# Designing an antibody against a 2Fe-2S ferredoxin

The target is a 2Fe-2S ferredoxin from Cyanophyceae: MQSNSGIKVLICCNRTCRKSGSSRIFEIFKTNPIPEVEVIKVGCLGECGNGPMVLILPEEIWYWQVQPDEVSMIIQKHLRGHSPIKTMLYPKFHHN

The starting antibody Fv, with heavy and light chains each numbered sequentially: VH: QVQLVQSGAEVKKPGSSVKVSCKASGGSFNGRLSHWVRQAPGQGLEYLGYILPRFNVTNYNEKFKGRVTITADKSTSTAYMELSSLRSEDTAVYYCARNAYGRGPGWMAYWGQGTMVTVSS VL: DVVMTQSPLSLPVTLGQPASISCRSSQSRLYSDSEYYLYWFQQRPGQSPRRLIYKASYRDSGVPDRFSGSGSGTDFTLKISRVEAEDVGVYYCMQIGRSSFTFGQGTKLEIK

Predicted complex (target, then binder):
Amino acid sequence: MQSNSGIKVLICCNRTCRKSGSSRIFEIFKTNPIPEVEVIKVGCLGECGNGPMVLILPEEIWYWQVQPDEVSMIIQKHLRGHSPIKTMLYPKFHHN
Amino acid sequence: QVQLVQSGAEVKKPGSSVKVSCKASGGSFNGRLSHWVRQAPGQGLEYLGYILPRFNVTNYNEKFKGRVTITADKSTSTAYMELSSLRSEDTAVYYCARNAYGRGPGWMAYWGQGTMVTVSS
Amino acid sequence: DVVMTQSPLSLPVTLGQPASISCRSSQSRLYSDSEYYLYWFQQRPGQSPRRLIYKASYRDSGVPDRFSGSGSGTDFTLKISRVEAEDVGVYYCMQIGRSSFTFGQGTKLEIK
């Protein structure tokens, strides 16, 4: 069994993602802290052309084209409510 | 396709350390979680931790309380697991596993062949 | 902490007959999409584990259609419609929680 130090939210803050609003996304996460959730600025996640990208670990859930006004939904439904937002999933990595 | 090839069997004394390698070929190494799992003789699977190589983001099973260290060498597409302060109960087969995206996405789609580590005095 | 409980732990089956393996999560707070986080693995004697089923019900490439997975919430099932000799081994479920994850204890399938 794994007992871990919590959830990690990786926000792409590479140049392309910053031009698309990732700095604002990071700020919204930081001003709405959640217990056991660590929000981390990272460089290129390898998908910046499809950004702003947000990666949630350990689940390995990728959100793409995240807009600042969508962050509250990620916080409320996914991080607090334990339900990934299927309409926001990055289809390259989350298809069957 | 994706293949994971692990280093060979090891025999170790209590109190020493072991470092197992897992070389990936095919597919992306840097952007996928790499996992380590062990299996003591006759027992079930026990999770050790993961690494996301691109950013050296790691997570470890609390049971091992700092005895396990997972690293990666992006230039050789190789993940490593080091277990220190070995005890006889650490005798197990150690596996690496890697996630997939695209067709058949999700956790631990690919597994290495396993590395037997025997700890005996 | 999440506990994954499998039953039965030992499953002797006659060749050609169906087999069913249950996996129950101790998770008291259900995800609406709990099936997205449930996986099944097969370990044949002397071999590495192999993923059979991802996201509760999707067969991996090369897995025969006699294997099927189902379930939601806290209760999941792996079924083998007609057991063959090559199906001998240990079967593990695993659920990925938001902050933790565990393997079930394993179910040993044997031909009697």

None of these binders has been made or tested, so every structure and binding effect here is a prediction.

## Heavy CDR2 and a hydrophobic patch

Variant heavy L52T has lower predicted affinity than the starting design, our reference until something beats it. The leucine, in CDR-H2, grazes target L10, L55 and L57, while the threonine variant cannot be placed with confidence. A smaller, more polar side chain may suit these leucines poorly, but without a reliable pose that remains a guess. The leucine stays.

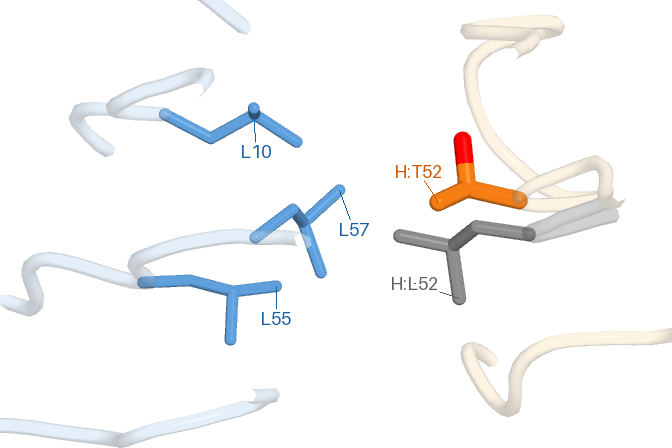
Heavy L52T near target L10, L55 and L57, with the old side chain in gray, the new one in orange and target residues in blue. These views use one predicted model apiece and draw its polar contacts as dashes; the discussion ignores those that don't recur across predictions.

## Light CDR1 and the surface around target K86

After light Y36L, the binder is expected to show about the same affinity as the reference. The tyrosine rests against target K86, whereas the leucine finds no steady partner. Elsewhere, heavy N59 picks up target S5. The tyrosine's contact seems dispensable, but the reference is unchanged.

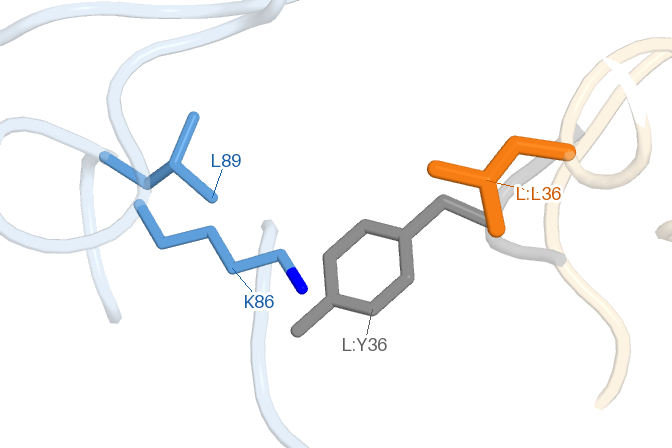
Light Y36L beside target K86 and L89.

The next variant combines heavy S28G/G102N with light S32L, and its predicted affinity rises. Heavy position 28, in CDR-H1, has no steady contact before or after, and heavy 102, in CDR-H3, gives up a faint touch on target K92 and H95. Light S32 only brushes target S83, but the leucine settles against target P84, K86 and L89, with a backbone hydrogen bond to K86.

Heavy V57 and N59 also gain contacts, while some to target E59 and E60 disappear. Burying the leucine against nonpolar atoms is a plausible source of the gain, though no variant isolates it. All three mutations enter the reference.

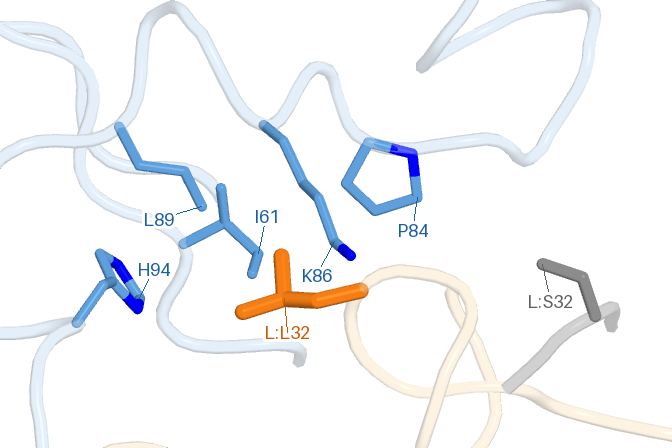
Light S32L among target I61, P84, K86, L89 and H94, with the old binder laid onto the new pose.

When you put light L30S into the binder, modelled affinity rises. The leucine has no stable contact, and the serine merely skims target P84. Farther away, heavy R54, N99 and P105 gain packing against target L45, E60 and H94, respectively. The benefit may therefore be indirect, perhaps through how the loop seats the antibody. This mutation is carried forward.

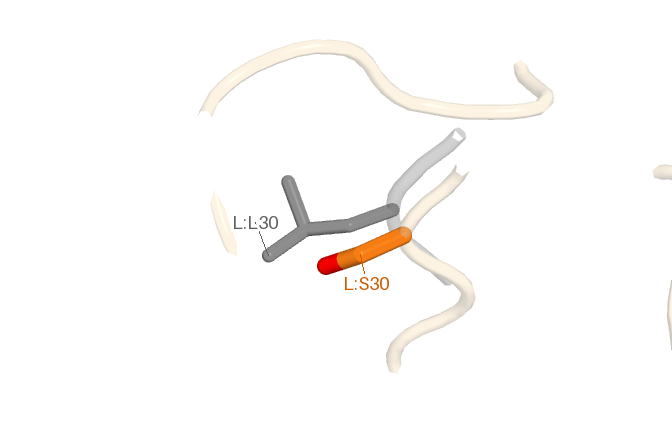
Light L30S, with no target residue close enough to be drawn.

## The CDR3 loops

The binder bearing heavy P105E is predicted to stick to the target less well than the reference. The proline lies against target E60 and H94. The glutamate holds neither, and heavy R54 loses target L45, although heavy Y47 reaches target Q2. A negative charge near target E60 may be unwelcome, and losing proline's rigid ring may loosen the loop. Proline is retained.

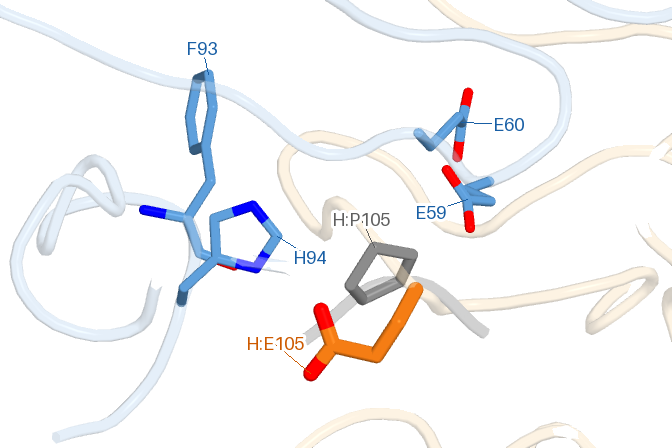
Heavy P105E with target E59, E60, F93 and H94.

For variant heavy Y101F, computed affinity is similar to that of the reference. Removing the hydroxyl costs a hydrogen bond to target W62, but the phenylalanine ring nestles against target E60, W62 and F93. That packing may make up for the lost bond. The reference keeps its tyrosine.

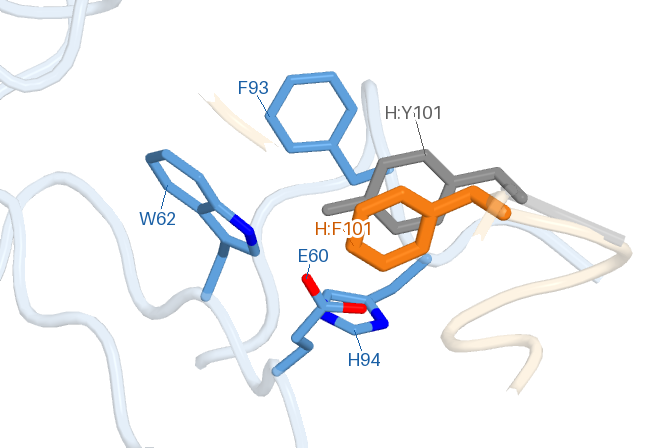
Heavy Y101F with target E60, W62, F93 and H94.

After light R98M, predicted affinity is on a par with the reference. The arginine leans on target I7 and H82 and hydrogen-bonds to the backbone of target L79. Methionine loses the bond but covers target I7, H78, L79 and H82, while light R29 gains a bond to the backbone of target H82. A long, flexible side chain seems to matter more here than charge. The mutation is not adopted.

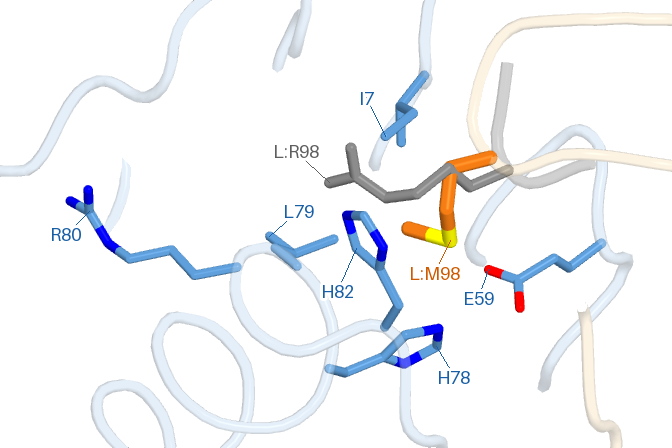
Light R98M with target I7, E59, H78, L79, R80 and H82.

## Light CDR1 and heavy CDR3 along the target's C-terminal stretch

Here the binder is modified through heavy G104K and light D33Y/F101L, and its predicted affinity falls sharply. Heavy G104 lightly touches target F93 and H94, but the lysine has no lasting contact. Light D33 trades its salt bridge with target K86 for tyrosine packing on target P84 and L89. In CDR-L3, light F101 rests on target P58, which the leucine fails to hold.

The packing gained earlier by heavy R54, N99 and P105 also goes. The lost charge pair, aromatic ring or glycine flexibility could each contribute, and their effects cannot be separated. None of these mutations is kept.

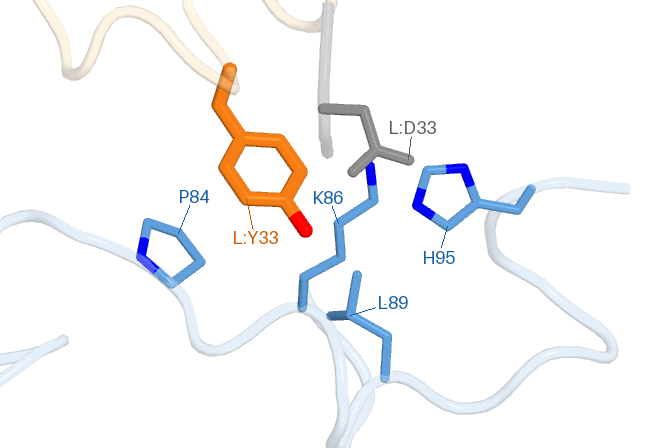
Light D33Y near target P84, K86, L89 and H95, with the old binder laid onto the new pose.

When you put heavy P105I and light R29N/L32F into the binder, computed affinity drops steeply. The isoleucine loses proline's contacts with target E60 and H94, and the asparagine loses arginine's hydrogen bond to target H82. Light F32 still covers target K86 and L89 and adds P84, but neighboring light Y31 leaves target I61 and H94 for E59.

Heavy R103 gains a hold on target H94 and H95, apparently too little to compensate. Disrupted packing around target H94 is a possible cause, though no single mutation can be blamed. The reference stands.

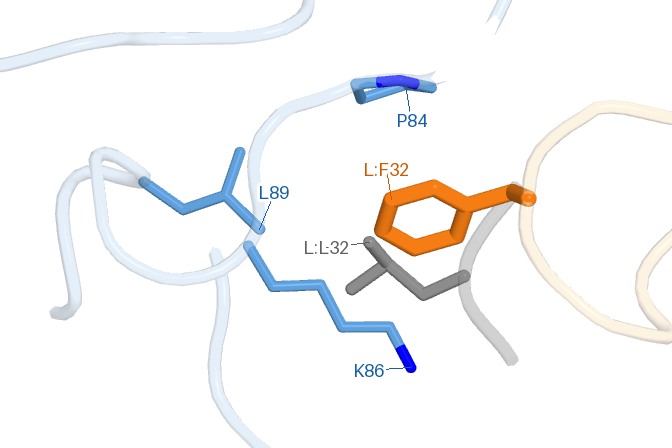
Light L32F with target P84, K86 and L89.

## Heavy CDR2 and the target's N-terminus

The binder bearing heavy Y50L/N59Y and light Y37H is expected to bind more weakly than the reference. Heavy N59 touches target K8 and bonds to the backbone of target S5. Its tyrosine replacement spreads across target N4, G6, K8, L57 and P58, hydrogen-bonding to the backbone at G6, K8 and L57.

However, heavy position 50 goes from packing against target L57 and P58 to just grazing P58, and light position 37, in CDR-L1, keeps only a faint touch on target E59. The pose shifts, and heavy L33 and F55 lose contacts. One well-connected residue evidently need not improve the whole interface, and the set is dropped.

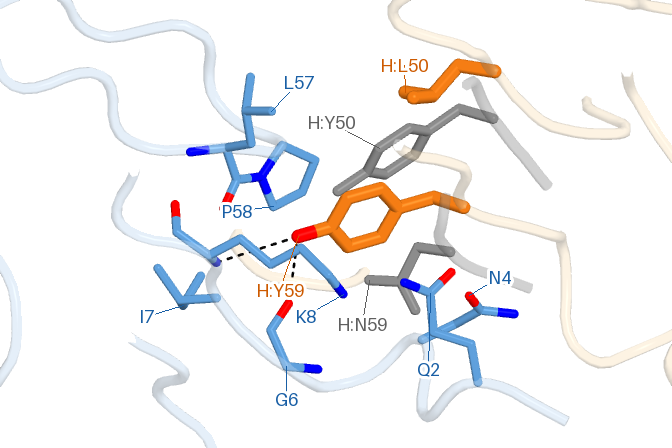
Heavy Y50L/N59Y with target Q2, N4, G6, I7, K8, L57 and P58.

Variant heavy N59D comes out similar to the reference in predicted affinity. Aspartate is nearly the same shape as asparagine and preserves the contacts with target S5 and K8. It adds packing on target N4 and a bond to the backbone of target G6, but forms no salt bridge with the lysine. The additions bring no clear benefit, so asparagine remains.

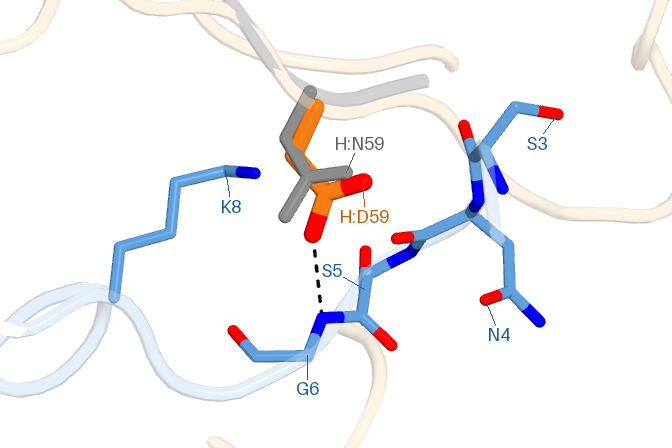
Heavy N59D with target S3, N4, S5, G6 and K8.

## Around target H94

After heavy P105Y, the binder shows a large predicted loss in affinity relative to the reference. Despite its size, the tyrosine makes no steady contact, where proline meets target E60 and H94. Light Y31 also loses its packing on target I61 and its bond to target H94, and heavy R54 leaves target L45.

Glutamate, isoleucine and tyrosine all fail to keep proline's contacts, which suggests that its compact shape and backbone constraint are what count. Proline stays.

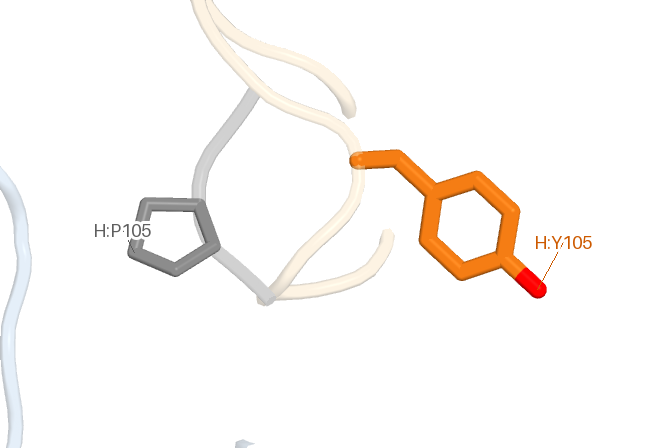
Heavy P105Y, with the old binder laid onto the new pose and no target residue near enough to be drawn.

With light Y31Q as the modification, modelled affinity falls a long way. This CDR-L1 tyrosine sits against target I61 and H94 and hydrogen-bonds to the latter. Glutamine lies against target H82 instead. Heavy P105 also loses target H94, and light L32 loses target K86 and L89. A polar group without the ring seems unable to hold this region together, and the mutation is discarded.

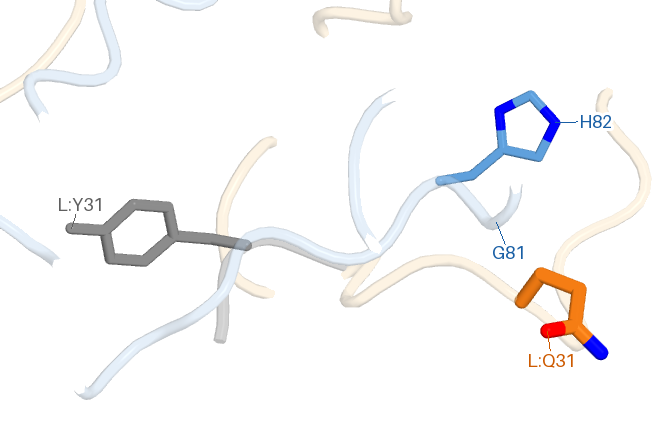
Light Y31Q near target G81 and H82, with the old binder laid onto the new pose.

When you put light Y31M into the binder, predicted affinity ends up far below the reference. Methionine gives up the tyrosine's contacts and only brushes target H82. The pose shifts, and heavy N59, heavy P105 and light L32 all lose packing, although light R98 gains a salt bridge with target E36. Neither a polar nor a hydrophobic flexible chain replaces tyrosine, so its flat ring, perhaps together with its hydroxyl, appears important. The tyrosine is kept.

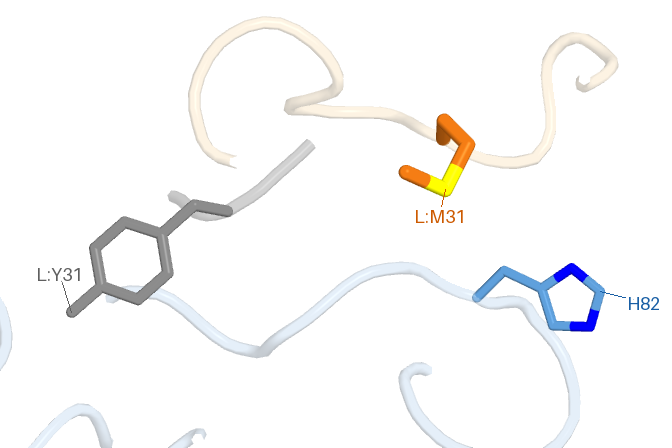
Light Y31M near target H82, with the old binder laid onto the new pose.

## Heavy CDR2 and the loop around target L45

The binder bearing heavy F55V is predicted to stick to the target better than the reference. Phenylalanine spans target V42, G43, C44 and L45, while valine touches only the hydrophobic V42 and L45. Heavy R54 gains target G46, light L32 gains target P84, and light Y37 bonds to the backbone of target E59, though heavy N99 loses packing on target E60. The smaller side chain may let the surrounding loops settle more comfortably. This variant becomes the reference.

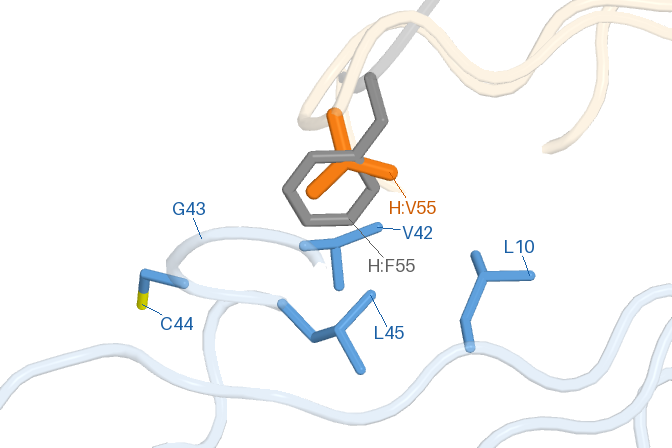
Heavy F55V with target L10, V42, G43, C44 and L45.

## The whole interface

The best design carries heavy S28G/F55V/G102N and light L30S/S32L. It is predicted to bind far better than the start, and its interface is modelled with confidence.

Its sequence is: VH: QVQLVQSGAEVKKPGSSVKVSCKASGGGFNGRLSHWVRQAPGQGLEYLGYILPRVNVTNYNEKFKGRVTITADKSTSTAYMELSSLRSEDTAVYYCARNAYNRGPGWMAYWGQGTMVTVSS VL: DVVMTQSPLSLPVTLGQPASISCRSSQSRSYLDSEYYLYWFQQRPGQSPRRLIYKASYRDSGVPDRFSGSGSGTDFTLKISRVEAEDVGVYYCMQIGRSSFTFGQGTKLEIK

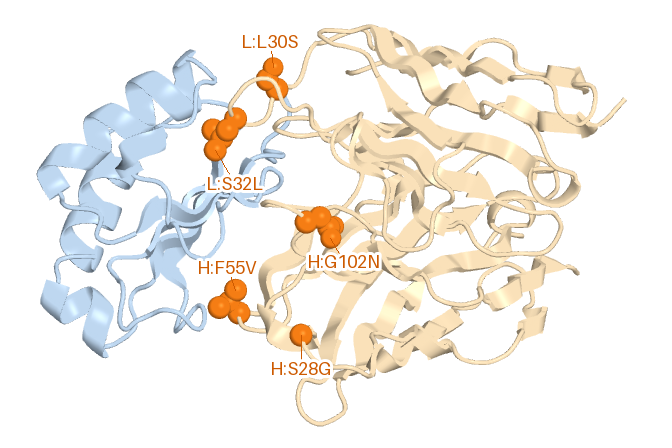
The final complex, with the target in pale blue, the binder in pale orange and side chains that differ from the start as orange spheres.

The predictions most clearly favor tyrosine at light 31 and proline at heavy 105, which meet target H94 and also touch target I61 and E60, respectively. Nearby, they favor leucine at light 32 against target P84 and L89, and aspartate at light 33 paired with target K86, though the evidence for both comes from combined mutations. Smaller residues are preferred at two sites: serine at light 30, and valine at heavy 55 against target V42 and L45.

Other contacts allow some latitude in the models. Heavy 101 accepts tyrosine or phenylalanine beside target W62 and F93, light 98 accepts arginine or methionine along target I7 and H82, and heavy 59 accepts asparagine or aspartate near target K8.

The predictions argue against replacing heavy P105, putting a flexible chain at light 31, or swapping heavy L52 for a small polar residue. More tentatively, they favor keeping aromatic rings at heavy 50 and light 101, beside target L57 and P58. Above all, they discourage adding contacts at one position at the cost of the packing around target H94.